User: My target is FliT, a flagellar protein from Nitrosomonas. Where does my nanobody sit on it?

Target sequence: MDEAQIISTYKAILAITHKMLKAAQENDGKRLFSLEQECKKLTHALIANPPQQPLSAEMQKKRIEIIHQILACDAKIRAITEPWMTHLQNLLTHAHKHIN

Starting nanobody: EVQLLESGGGEVQPGGSLRLSCAASGFTFGSYAMSWYRQAPGKQREWVSTIYSDGSTYYAESVKGRFTISRDNAKNTLYLQMSSLRAEDTAVYYCAKPPTLFIPIDNPELIYWGQGTLVTVKP

Structure prediction before any mutation:
């Protein structure tokens, strides 16, 4: 991929992560799952098609700024979704051990 | 603390097979995509394969049809079954966890790496 394609792909991923955050905040698990699949396709495109030459310093800085925004958004999504996963695991564990 | 411990590397003849394992701890293993990377002497670390939480798999073109990635979420273990091995597969193989649930960050400073396991394919 060239520099413009890489930056465009990161911008598309960021847009999807914003939608995922909204879906998580609305407890819309079906939409969250669908958006995860869209994100997977874009992330695989980056992995499978690495740049032929290093990004310019300007583009590298832009990529890093986008990555930081993605990471911040992902952290907010996890903060919403992780407690539900922990709660479900606790329920399953207690169902096997609960006497009452 | 994220911990990744690879094992199963060794010496093998061309055309042979090996199975690599990666024991993971310190995070919710089943929620993350997991990857294998490799680094041959004098080369940059390169992506080999990724398995997502839903079980879908992706492979570098150089290993398609020869390598199979899998996971056992109950054992928090990632696997790489390698077959039809070639001299060019000689490398240190690394288990990798991305910093996010979904995004393969191509910045190696943000990836959690294991210590690596050496695979040598002798001529």

Model: It sits across a helical surface. With each chain numbered sequentially, the binder's CDR3 covers target Met20, Ile67, Ile70 and Leu71, while CDR2 meets target Lys40 and His44. All structures and binding effects here are a prediction model's presumably reasonable guesses, not measurements.

User: Each mutant carries swaps in the parent, the best binder so far. What about Y52P with D106T?

Model: Tyr52 rests against target Lys40, and Asp106 hydrogen-bonds to target Tyr10. Predicted binding is much weaker, with no reliable placement. Proline may distort CDR2, but either swap could be responsible.

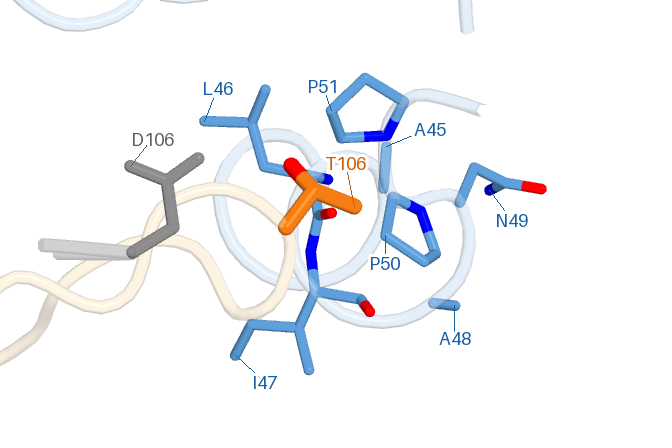
D106T is overlaid on the parent's pose near target Leu46 and Ile47, with the old side chain gray, the new one orange and target residues blue. Here and below, any dashes link polar atoms that lie close in one sampled model; some don't hold up in repeat predictions, and the text doesn't count them.

User: And D54H with P104T?

Model: Asp54 forms a salt bridge with target Lys40, and Pro104 touches target Thr43. The pair greatly weakens predicted binding. No dependable pose emerges; losing the salt bridge or placing a polar group at 104 might contribute.

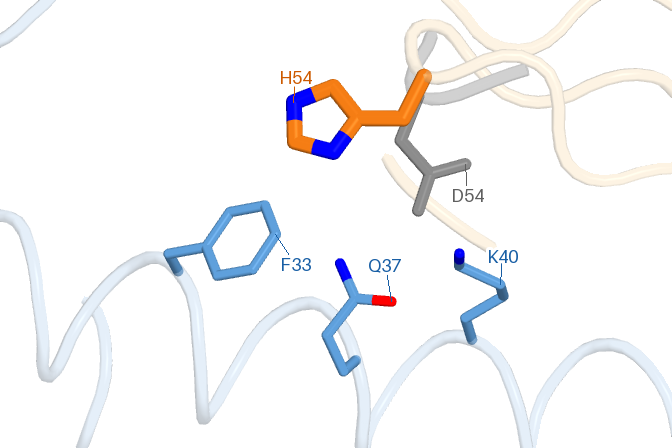
D54H is overlaid on the parent's pose near target Gln37 and Lys40.

User: What do Y52K and F102E do?

Model: Tyr52 meets target Lys40; Phe102 contacts target Met20, Glu36 and Thr43. Predicted binding is far weaker, and the pose is uncertain. Both swaps could bring like charges together.

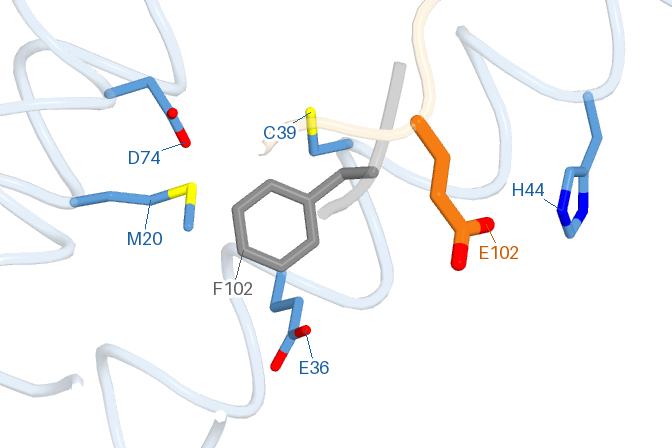
F102E is shown with target Met20, Glu36 and Asp74.

User: How about P99Y with F102N?

Model: Pro99 contacts target Leu71, and Phe102 covers target Met20 and Glu36. This mutant has weaker predicted binding and no trustworthy pose. Removing the ring at 102 or crowding position 99 could explain it.

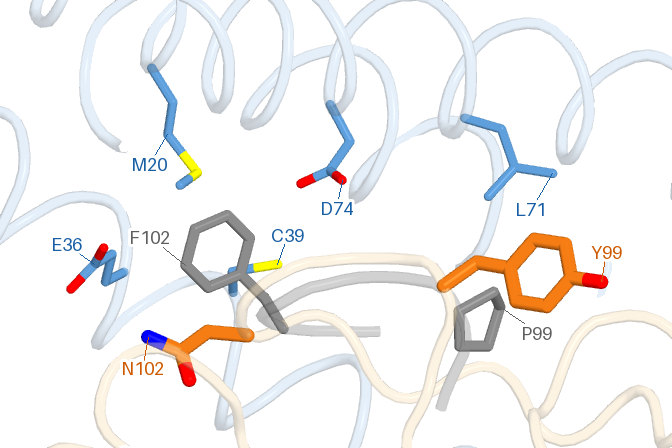
F102N and P99Y appear with target Met20, Glu36 and Leu71.

User: And Y52N alone?

Model: Tyr52 lies along target Lys40. With asparagine, predicted binding is weaker and the placement unclear. The ring probably supplies packing that a small amide cannot.

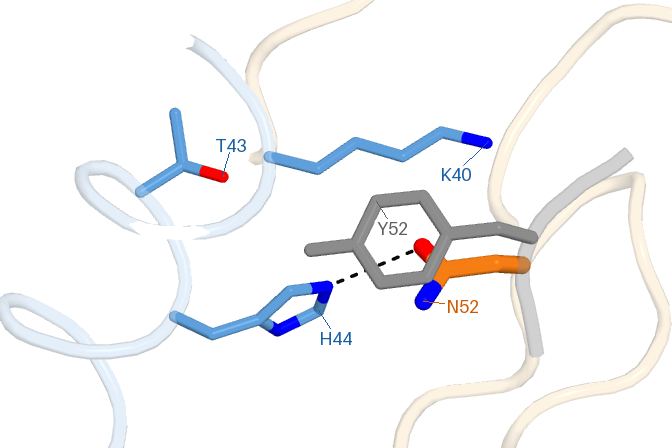
Y52N is shown beside target Lys40 and His44.

User: What about S56Q with D106L?

Model: Ser56 and Asp106 hydrogen-bond to target Lys40 and Tyr10, respectively. Predicted binding is about the same, so the starting design remains the parent. Gln56 bonds to target Gln37 and Lys40, and Leu106 meets target Leu46 and Ile47. Lost hydrogen bonds, including binder Tyr32's to target Arg78, may offset these gains.

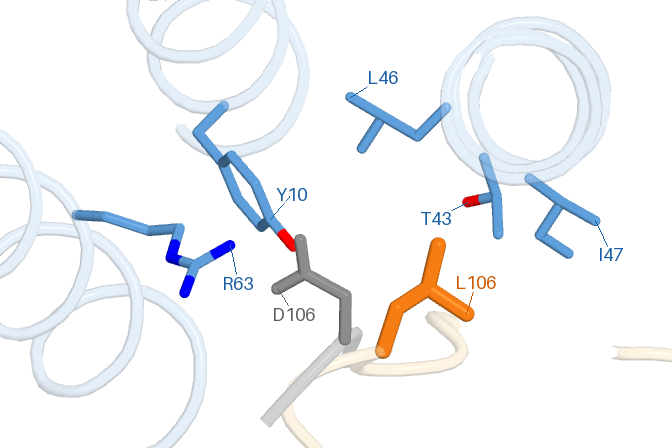
D106L appears with target Tyr10, Leu46 and Ile47.

User: And P98I with T100G?

Model: Pro98 has no consistent partner, while Thr100 touches target Leu71 and Asp74. Predicted binding hardly changes, and neither swap is kept. Gly100 only grazes those residues, but binder Ile105 now reaches target Leu71, perhaps compensating.

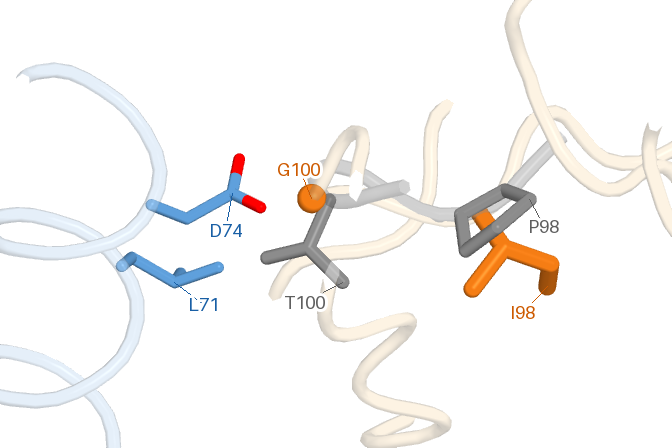
T100G and P98I are shown with target Leu71 and Asp74.

User: How do D54S and P99L fare?

Model: Asp54 pairs with target Lys40, and Pro99 rests on target Leu71. Predicted binding weakens. Without a credible pose, contacts cannot explain why.

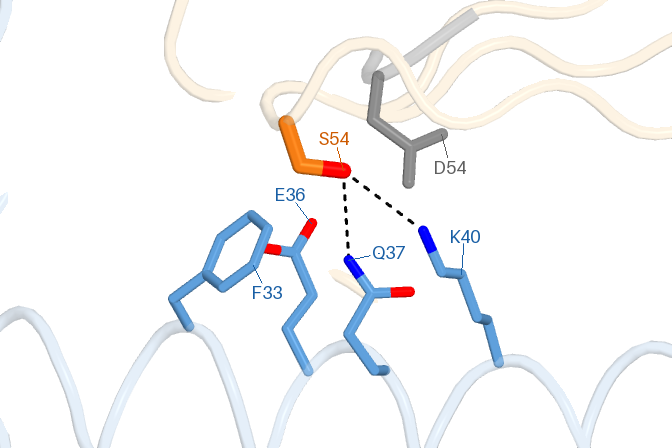
D54S appears near target Gln37 and Lys40.

User: What happens with T100S and N107D?

Model: Thr100 sits against target Leu71 and Asp74; Asn107 makes no lasting contact. Predicted binding is stronger, and this mutant becomes the parent. Ser100 still meets target Asp74, while Asp107 forms a salt bridge with target Arg63. That pairing may help, though neither swap is tested alone.

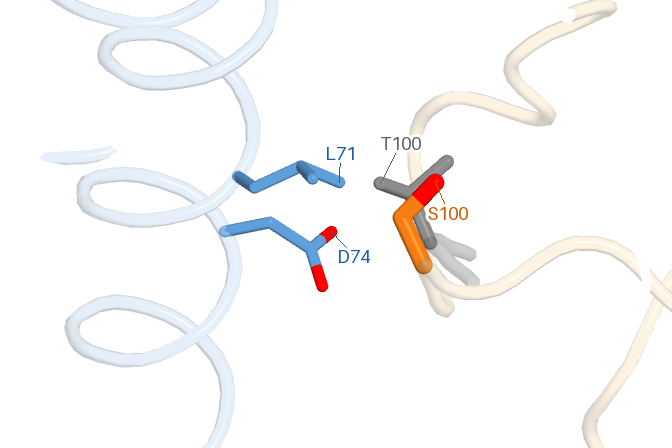
T100S is shown with target Leu71 and Asp74.

User: And P99L with I105L?

Model: Pro99 touches target Leu71; Ile105 touches target Ile67 and Ile70. The result is weaker predicted binding. Leu99 makes a backbone hydrogen bond with target Arg78, and Leu105 trades target Ile70 for Tyr10, possibly loosening the hydrophobic fit.

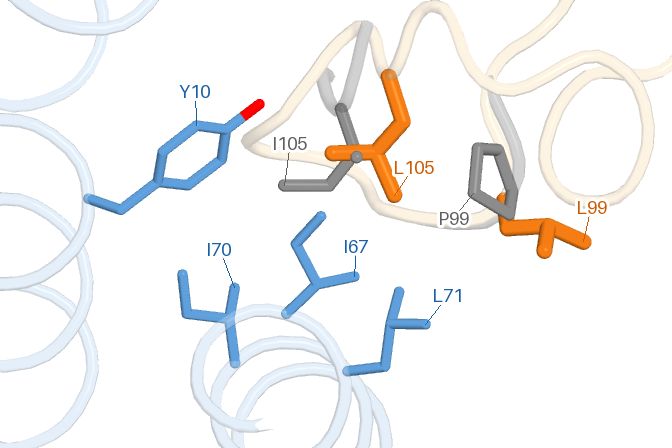
I105L and P99L appear with target Tyr10, Ile67, Ile70 and Leu71.

User: What about S100V with D107G?

Model: Ser100 contacts target Asp74, and Asp107 pairs with target Arg63. Predicted binding is weaker. The binder shifts, Val100 meets target Asp74 and Arg78, and binder Phe102 leaves target Met20. Glycine cannot keep the salt bridge, which may contribute.

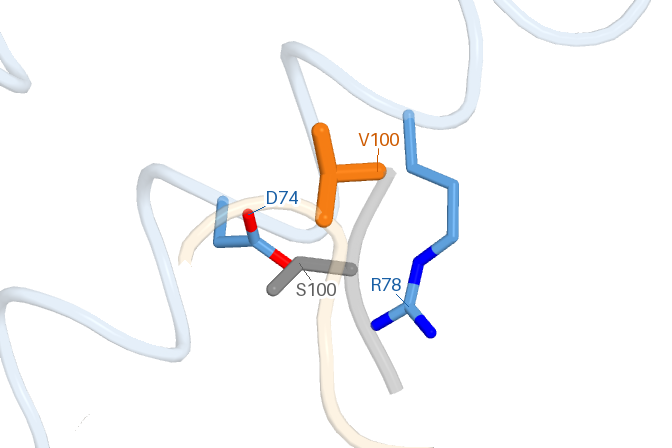
S100V appears near target Asp74 and Arg78, with the parent overlaid on the new pose.

User: And P104V alone?

Model: In this parent, Pro104 only brushes target Thr43. Valine strengthens predicted binding and is carried forward. It packs against target Thr43 and Ile47, while binder Thr50 and Tyr52 gain contact with target His44. Its branched, nonpolar side chain probably fits this surface better.

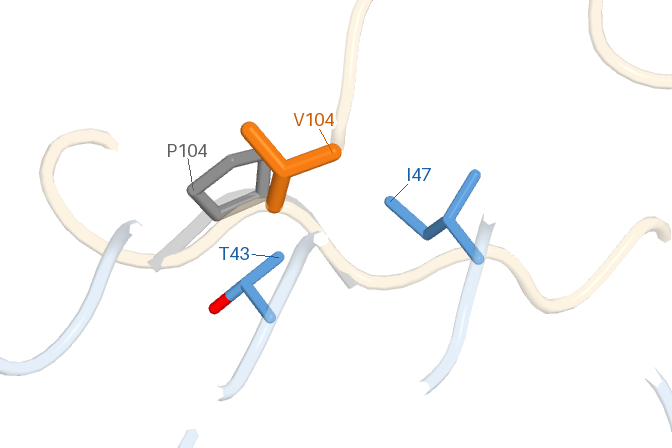
P104V is shown with target Thr43 and Ile47.

User: How about S100A with F102N?

Model: Ser100 meets target Asp74; Phe102 meets target Met20, Asp74 and Ile77. Predicted binding comes out weaker. Ala100 keeps its contact, but Asn102 loses target Ile77 and the backbone hydrogen bond to Asp74. Asparagine may be too small and polar here.

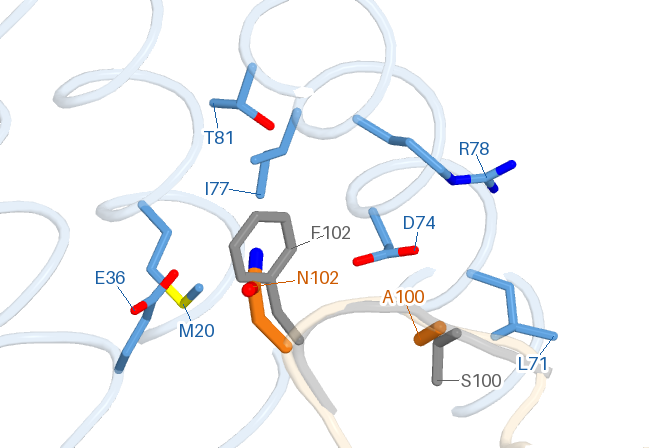
F102N and S100A appear with target Met20, Asp74 and Ile77.

User: And L101G with F102W?

Model: Leu101 leans on target Arg78, and Phe102 on target Met20, Asp74 and Ile77. Predicted binding is similar, so the parent stays. Trp102 reaches target Leu32 and hydrogen-bonds to Thr81, but losing leucine's packing may cancel any benefit.

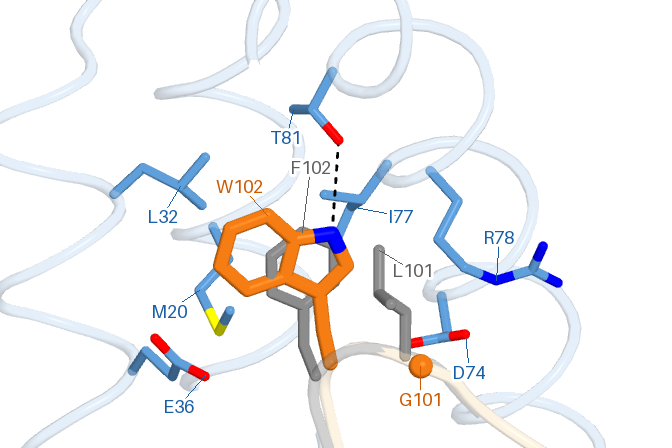
F102W and L101G are shown with target Leu32, Arg78 and Thr81.

User: What about D54S with F102W?

Model: Asp54 pairs with target Lys40, and Phe102 lies against target Met20 and Ile77. Predicted binding is essentially unchanged; neither swap is kept. Trp102 again bonds to target Thr81, a gain perhaps offset by the loss of both the salt bridge and binder Ser56's hydrogen bond to target Lys40.

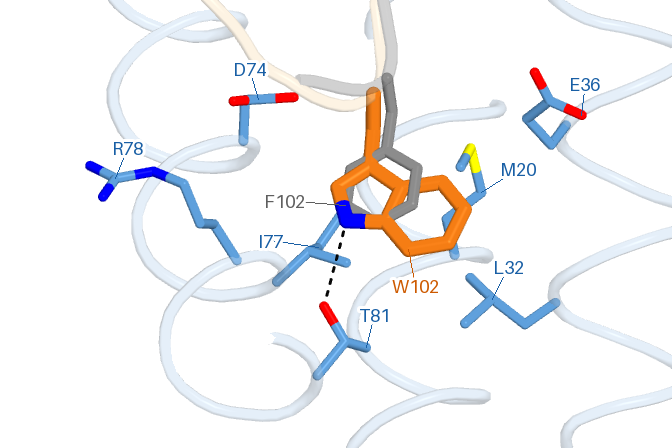
F102W appears with target Met20, Ile77 and Thr81.

User: And P99E with F102W?

Model: Pro99 contacts target Leu71; Phe102 contacts target Met20, Asp74 and Ile77. Predicted binding is stronger, making this the parent. Trp102 adds target Leu32, Phe33 and Thr81, among others, while Glu99 merely skims target Arg78. Tryptophan may pay off when binder Leu101 and Asp54 remain, although Glu99 could also contribute.

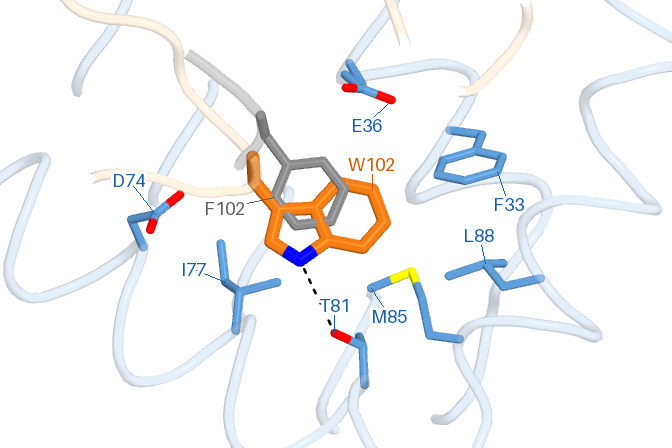
F102W is shown with target Phe33, Ile77 and Thr81.

User: What do G55N and E99Q do?

Model: Gly55 grazes target His96, and Glu99 grazes target Arg78. Predicted binding holds about level, and the parent stays. Asn55 has no steady partner and Gln99 remains peripheral, suggesting that the charge at 99 matters little.

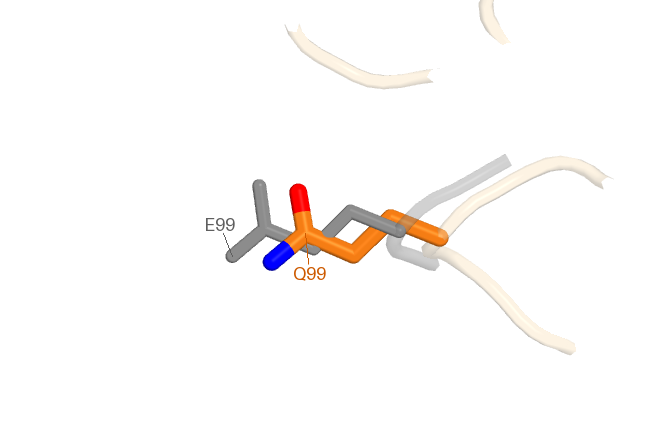
E99Q is shown with no target residue close enough to draw.

User: Which design is best overall?

Model: The one carrying P99E, T100S, F102W, P104V and N107D, with a confidently modelled interface and much stronger predicted binding than the start.

Its sequence: EVQLLESGGGEVQPGGSLRLSCAASGFTFGSYAMSWYRQAPGKQREWVSTIYSDGSTYYAESVKGRFTISRDNAKNTLYLQMSSLRAEDTAVYYCAKPESLWIVIDDPELIYWGQGTLVTVKP

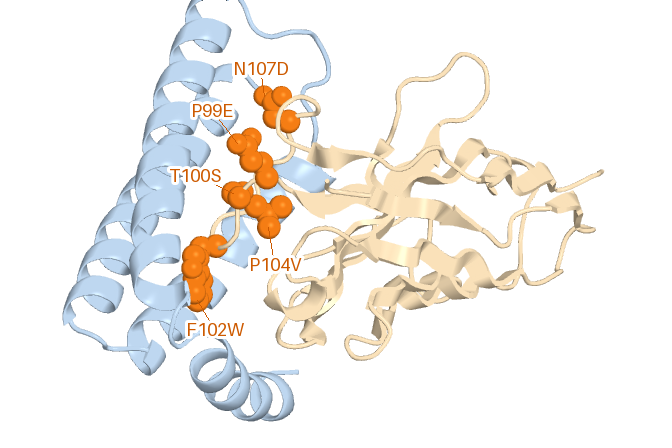
The whole complex shows the target in pale blue, the binder in pale orange and the changed side chains as orange spheres.

User: What does this target want from a binder?

Model: The predictions favor a large aromatic at binder position 102, against target Met20 and Ile77, with nonpolar side chains at 101 and 103 to 105 and backbone hydrogen bonds to target Asp74. Around that core, they favor binder Tyr52 against target Lys40 and His44, and acidic residues at 54 and 107 facing target Lys40 and Arg63. They disfavor losing the ring of Tyr52 and, judging only from paired swaps, small polar or acidic residues at 102 and leucine or tyrosine at 99.